The surface this binder covers on small ribosomal subunit protein uS8m, from Pseudogymnoascus, runs from the end of a helix, through a loop with an exposed leucine, onto a strand bearing threonine and serine. A proline-rich loop lies alongside.

Here is the target: MSLVNLANVCSHLQNASRARLGLTSVPASNMILSLSLSLQQSGFLRSVTRGGGQPPPVDALSTYVPEPVTQENVASRRLWLGLKYWNNAPVLSQMAMVSKPTKRIYVDATVIAKLVRGRDAGTVRGLRKPGECIFVSTDRGILEARECVERKIGGMLLCRVL

Here is the starting design, a helical minibinder of 76 residues: DNRRYFREMPSLLRQIYEARRAGASQEEIDKLIDKLKSLRDYFKRNDPENAGIFEDAIAIAKNPAYLEEMIRIIDQ

Predicted structure:
């Protein structure tokens, strides 16, 4: 179920960016929060902020959400994500799952290193464009592919973002 | 089709922004917001997965500070 929700987030963010929203919301969960923080760290999002059906005040926008999401209220809360634009184009332009609920792709750090250098690994194409990222679910949380290589950690490939 | 309507959303948001800057009445602003609500309702019926994007747009349109921020970001 978490990969289905993540696939919906990928589609939502890609569509919101192409529609030129500056701010959009997704359901809060531990996985979605973790991915959103990793996206922010990689420069795809301006902000990640808790909120409800209304966006938080402009002054309350935050670059970090320190509080862990608990099982208690995760379903009733949303994350408000600030999108970025440069030269009249979205910074986040494409976002797609690599693993699917029916086919999960697990790789070690050696394979991730090949992908980062632009080499294909099996059915997974390497990174080709400047700024393109792959995010990986690891036992240390969701990490960008280059951080996986640096820390020598593998995991499940989640999504590609460009 | 849905692509035409999807492109209409940023145009409406800019119209609301410009109308407020020109001193338009709240009634005039509300008419533009009602067009966003019509798009949301169309997507609720025809493409429910994307209706949330229009809910977010409506929430932004109702908050002048956020709309101003969004326009500034997009014009970067």
């Amino acid at each position: 179920m978490s990969l289905v929700n993540l696939a919906n987030v990928c589609s939502h963010l890609q569509n919101a960016s192409r529609a030129r929203l500056g701010l959009t919301s997704v359901p809060a969960s531990n996985m979605i929060l973790s991915l959103s923080l990793s996206l922010q760290q990689s420069g795809f999002l301006r902000s990640v902020t808790r909120g409800g059906g209304q966006p938080p005040p402009v002054d309350a926008l935050s670059t970090y959400v320190p509080e862990p999401v608990t099982q208690e209220n995760v379903a009733s809360r949303r994350l408000w994500l600030g999108l970025k634009y440069w030269n009249n184009a979205p910074v986040l332009s494409q976002m797609a799952m690599v693993s699917k609920p029916t086919k999960r792709i697990y790789v070690d750090a050696t394979v991730i290193a090949k992908l980062v250098r632009g080499r294909d690994a099996g059915t997974v194409r390497g990174l080709r464009k400047p700024g393109e990222c792959i995010f990986v679910s690891t036992d240390r949380g969701i990490l960008e592919a280059r951080e996986c290589v640096e820390r020598k950690i593998g995991g499940m490939l989640l999504c590609r973002v460009l | 089709d849905n692509r035409r309507y999807f492109r209409e959303m940023p145009s409406l948001l800019r119209q609301i922004y410009e109308a407020r800057r020109a001193g338009a009445s709240q009634e005039e602003i509300d008419k533009l917001i009602d067009k966003l609500k019509s798009l949301r309702d169309y997507f609720k019926r025809n493409d429910p997965e994307n209706a949330g994007i229009f809910e977010d747009a409506i929430a932004i349109a109702k908050n002048p500070a956020y709309l101003e921020e969004m326009i500034r970001i997009i014009d970067q």

Every structure and outcome here is a computed prediction, with no measured affinity behind it. Each mutant is made from the running best and compared with it.

Binder I53, in helix 3, rests against target N15, A16 and L21. Does I53R make a better or a worse binder? A worse one, by prediction. The mutant cannot be placed reliably on the target, so its contacts are unknown. A long, charged side chain probably fits poorly where a compact hydrophobic one sat.

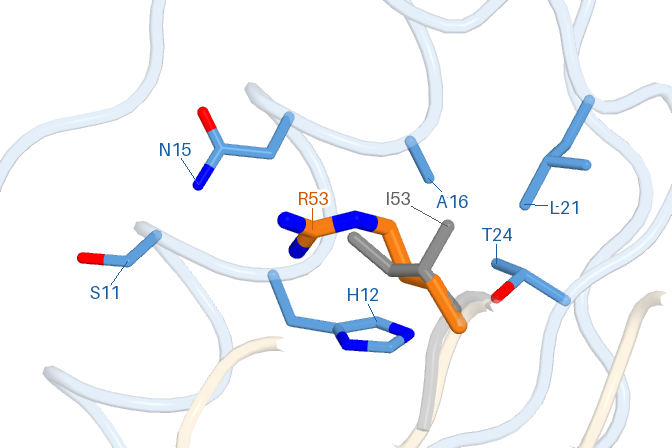
I53R beside target H12, N15, A16 and L21, with the old side chain gray, the new one orange and target residues blue. Here and below, any dashes link polar atoms that lie close in one sampled model; the text goes by what most predictions agree on, which may be fewer bonds.

Binder M70, in helix 4, lies against target L21 and G22. Does M70Q leave binding unchanged? No, predicted binding rises sharply, and this becomes the running best. Glutamine keeps the L21 contact and hydrogen-bonds to the target backbone at R20 and G22, while binder I73 also meets G22. The amide likely satisfies exposed backbone groups as methionine cannot.

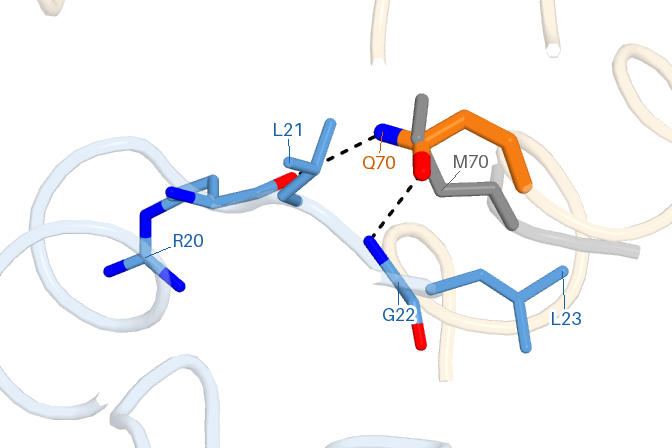
M70Q beside target R20, L21, G22 and L23.

Binder P10, in helix 1, only grazes target A19. Where does P10Q stand relative to the running best? Ahead in predicted binding, so the swap is kept. Glutamine hydrogen-bonds to the A19 backbone. Binder F6 gains target R18 and binder A65 gains target V58, while binder I74 loses target R20 and Y85. Both the new bond and the removal of a helix-straining proline may help.

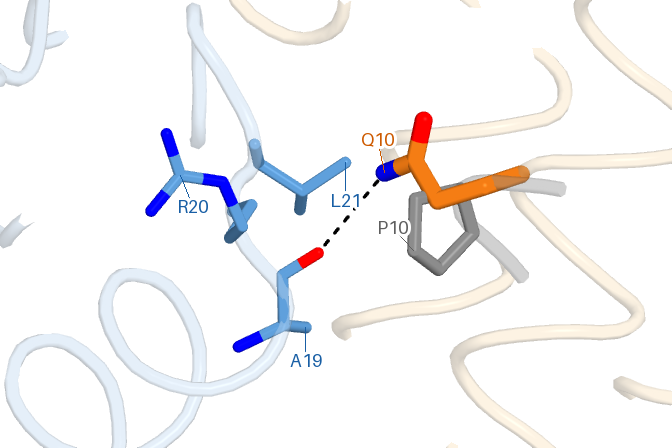
P10Q beside target A19, R20 and L21.

Binder M9, in helix 1, leans on target L21. Would M9I be preferred for engaging the target? No, neither is predicted to bind better, and methionine stays. Isoleucine just brushes L21, and gains elsewhere, including a hydrogen bond from the binder's I73 backbone to target R20, may offset the lost packing.

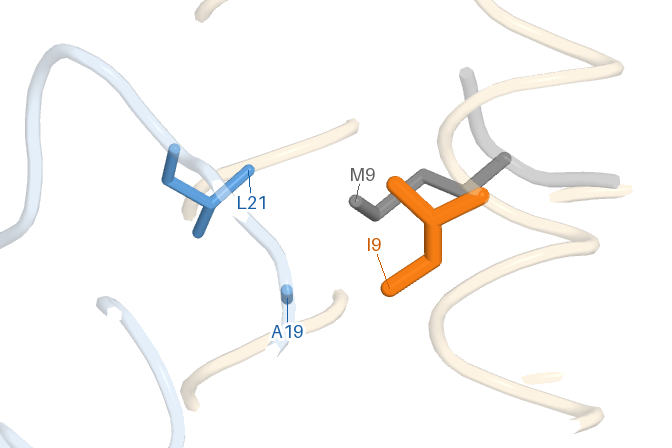
M9I beside target A19 and L21.

Binder K62, in helix 3, has no lasting contact with the target. Is K62E likely to make the binder stickier? No, predicted binding is about the same, and the swap is dropped. Glutamate only skims target Q54, probably too peripheral a contact for the charge to matter.

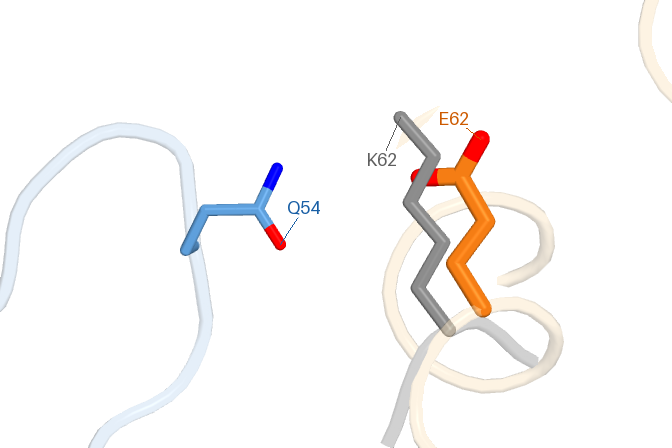
K62E beside target Q54.

Binder D56, in helix 3, hydrogen-bonds to target H12, T24 and S25, including the S25 backbone, and touches W80. Does D56N make a better or a worse binder? A far worse one, as modelled. Asparagine keeps the bonds to T24 and the S25 backbone but loses those to the H12 and S25 side chains. This cluster of donors seems to need both accepting oxygens of a charged carboxylate.

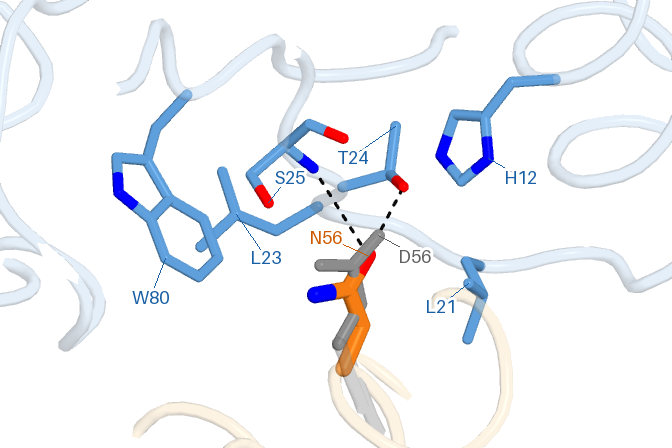
D56N beside target H12, T24, S25 and W80.

Binder A57, also in helix 3, lightly touches target L21. Does A57W leave binding unchanged? No, predicted binding falls steeply. Tryptophan covers target A19 and L21, and binder I73 and Q76 bond to target R20. However, binder M9, D56 and I73 lose their packing against target L21, W80 and G22, respectively. The bulky ring probably displaces its neighbors, so added contacts need not mean a better fit.

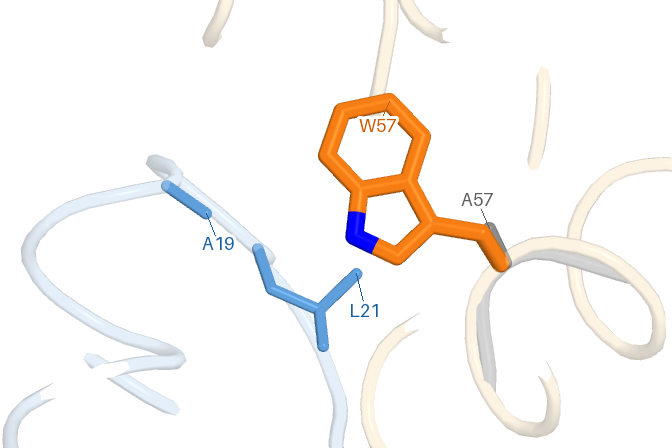
A57W beside target A19 and L21.

Binder F6, in helix 1, sits against target R18 and A19. Where does F6Y stand against the running best? Ahead, by prediction, and it joins M70Q and P10Q. Tyrosine touches the same residues, while binder I53 loses target L21 and binder D56 loses target W80. These contacts do not explain the gain, though a hydroxyl may suit a partly exposed position.

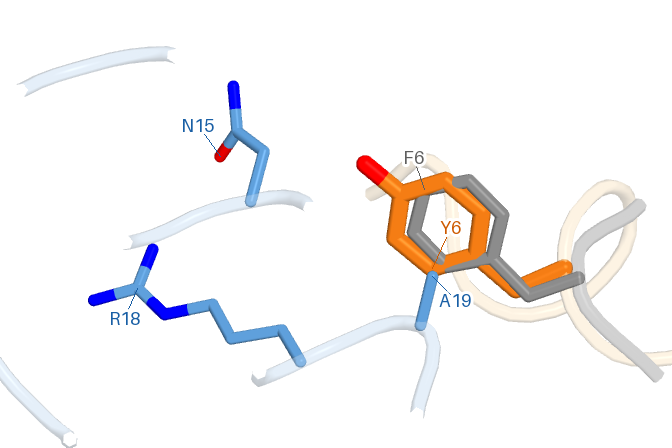
F6Y beside target N15, R18 and A19.

Binder R3, early in helix 1, makes no consistent target contact. Would R3D be preferred over the running best? No, the two are predicted to bind alike, so arginine stays. Aspartate does form a salt bridge with target R18, but competition from water may leave it worth little.

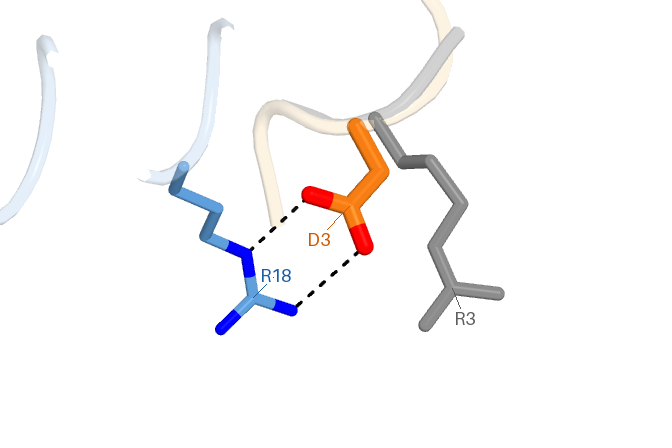
R3D beside target R18.

Binder D56 still bonds to target H12, T24 and S25. Is D56M likely to make the binder stickier? No, it is predicted to be far less sticky. Methionine lies against target L21, L23, T24 and W80 but makes none of the hydrogen bonds. Hydrophobic contact apparently cannot repay leaving those polar groups without a partner.

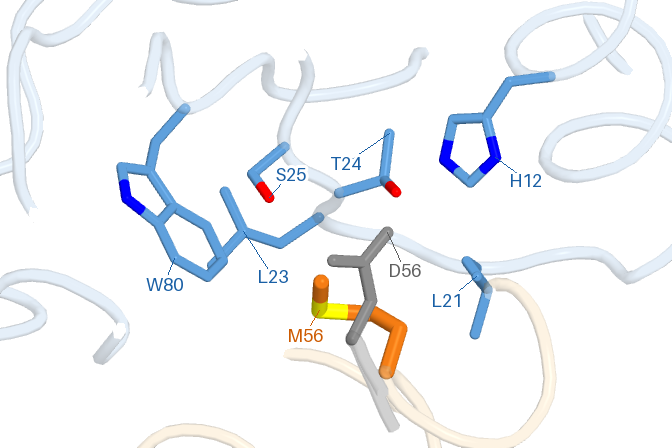
D56M beside target H12, L21, L23, T24, S25 and W80.

Binder A59, in helix 3, is in faint contact with target G53, P55 and W80. Does A59L make a better or a worse binder? A worse one, as computed. Leucine settles against W80, and binder Q10, I53 and I73 gain contacts too. The contacts leave the decline unexplained; perhaps the larger side chain is awkward to accommodate.

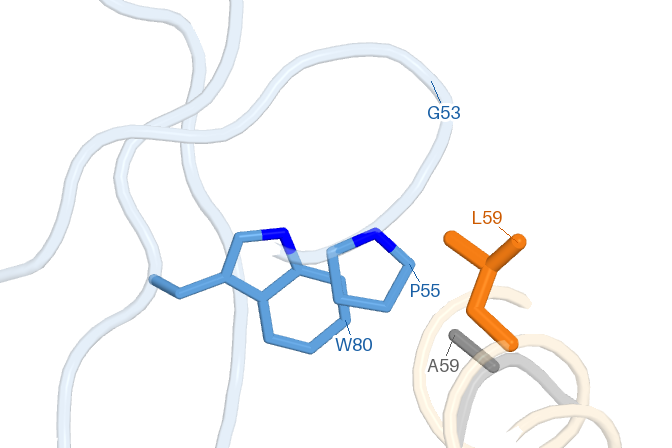
A59L beside target G53, P55 and W80.

Binder E49, in helix 3, just reaches target S11. Does E49K leave binding unchanged? Yes, predicted binding holds about steady, and the swap is not kept. Lysine finds no stable partner on the target, suggesting that charge matters little here.

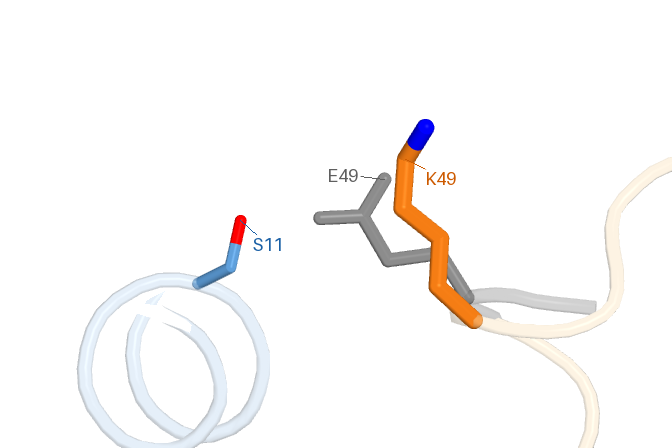
E49K beside target S11.

Where does E49P, replacing that same glutamate at the edge of target S11, stand relative to the running best? Level in predicted binding, so glutamate remains. Proline makes no lasting target contact. It may be tolerated because it falls near the start of the helix, where its ring disturbs the backbone least.

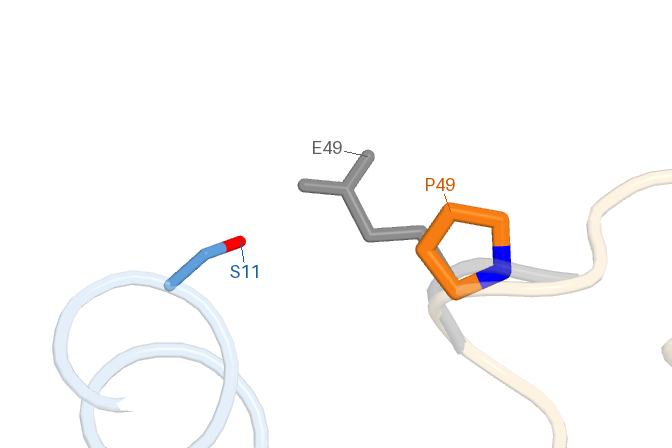
E49P beside target S11.

Would D56E, which lengthens the binder's acidic partner for target H12, T24 and S25, be preferred? No, the running best is predicted to bind far better. Glutamate touches target L21 and bonds to T24 and the S25 backbone, but loses the bonds to the H12 and S25 side chains. With charge preserved, the likely fault is an extra carbon that misplaces the carboxylate.

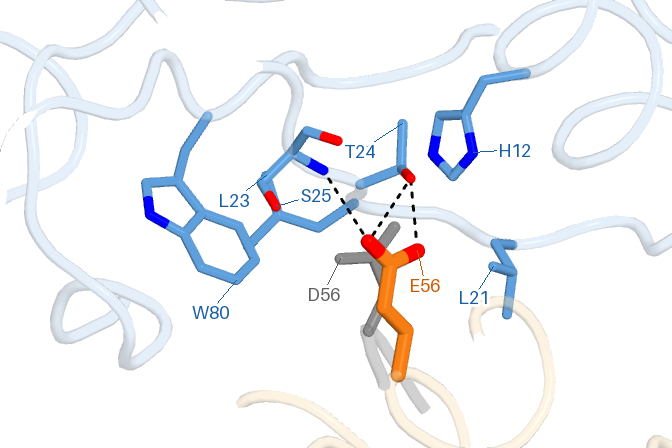
D56E beside target H12, L21, T24 and S25.

Binder M9 still rests on target L21. Is M9G likely to make the binder stickier? No, it is expected to be less sticky. Glycine loses that contact, although binder D56 and I74 gain packing elsewhere. Since isoleucine is tolerated here, the position probably needs some hydrophobic bulk, and glycine may also loosen the helix.

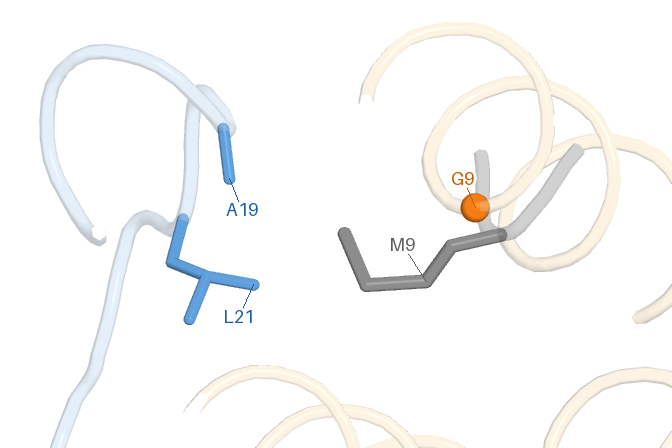
M9G beside target A19 and L21.

Binder A65, in helix 4, touches target V58. Does A65L make a better or a worse binder? Neither; predicted binding stays comparable, and alanine is retained. Leucine has no steady hold on the target, which suggests the V58 contact contributes little.

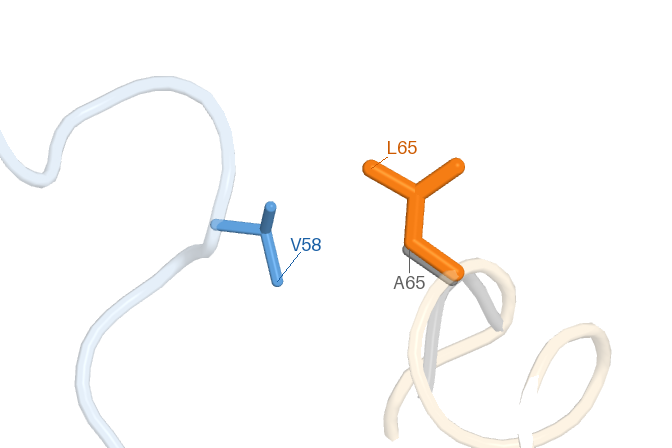
A65L beside target V58.

With F6Y now present, does D56N, at the binder's contact with target H12, T24 and S25, leave binding unchanged? No, computed binding again drops sharply. Asparagine bonds to target T24 and the L23 backbone and touches L21, but has no bond to H12 or S25. Together, the swaps here suggest that both aspartate's charge and its length matter.

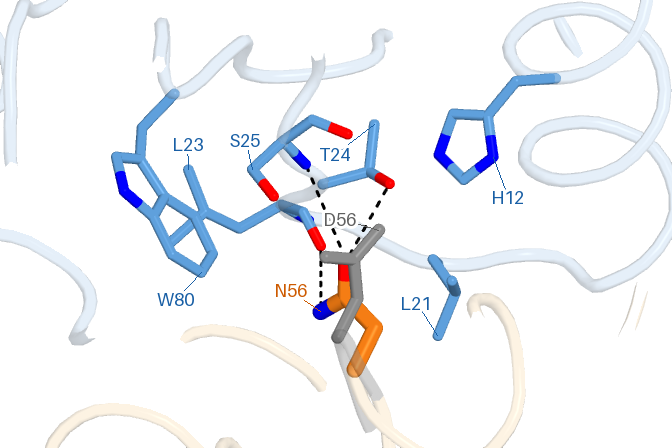
D56N beside target H12, L21, L23, T24 and S25.

Binder Y66, in helix 4, spreads across target L23, P55, P56, V58 and L61 and hydrogen-bonds to the P56 backbone. Where does Y66V stand against the running best? Level, by prediction, so tyrosine stays. Valine retains only P55. Meanwhile binder Q10 bonds to the backbone of target R20, and binder D56 and E69 meet target W80 and V58, respectively. These gains may compensate, or the ring may contribute less than its broad footprint suggests.

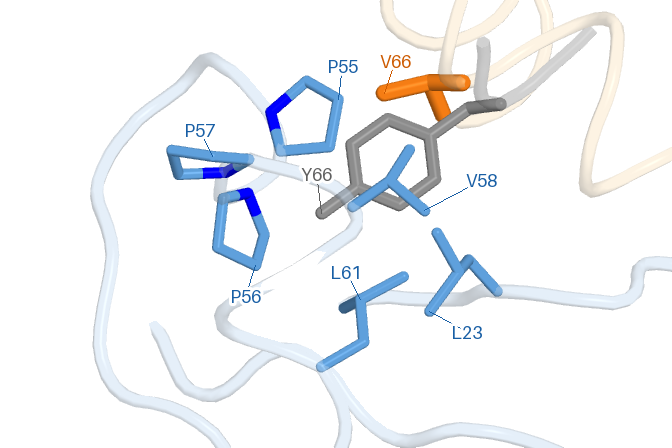
Y66V beside target L23, P55, P56, P57, V58 and L61.

The overall best is F6Y/P10Q/M70Q, which has a confidently modelled interface and is predicted to bind far better than the start.

Here is its sequence: DNRRYYREMQSLLRQIYEARRAGASQEEIDKLIDKLKSLRDYFKRNDPENAGIFEDAIAIAKNPAYLEEQIRIIDQ

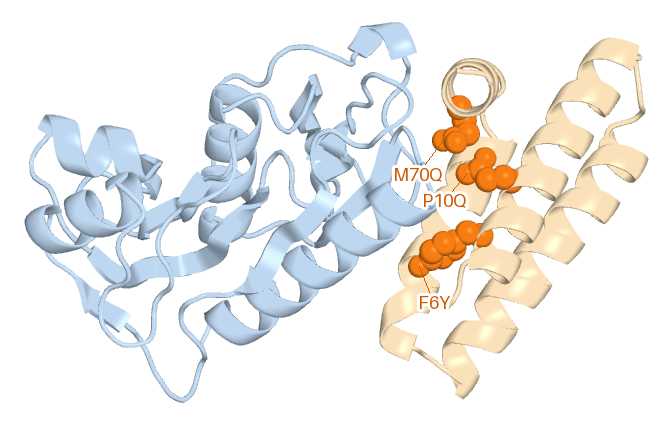
The final complex, with the target pale blue, the binder pale orange and the F6Y/P10Q/M70Q side chains as orange spheres.

So what does this target want? The predictions favor aspartate at binder position 56, facing target H12, T24 and S25; asparagine, glutamate and methionine all fall far short. They favor glutamines at binder positions 70 and 10, especially 70, to bond with the target backbone at A19, R20 and G22. Around these polar contacts, they favor tyrosine over phenylalanine at binder position 6, a hydrophobic side chain at 9 beside target L21, and isoleucine at 53 against the target helix.

They disfavor arginine at binder position 53, glycine at 9, and bulky replacements for the alanines at 57 and 59. Binder positions 3, 49, 62, 65 and even 66 tolerate the swaps tried, with no predicted gain.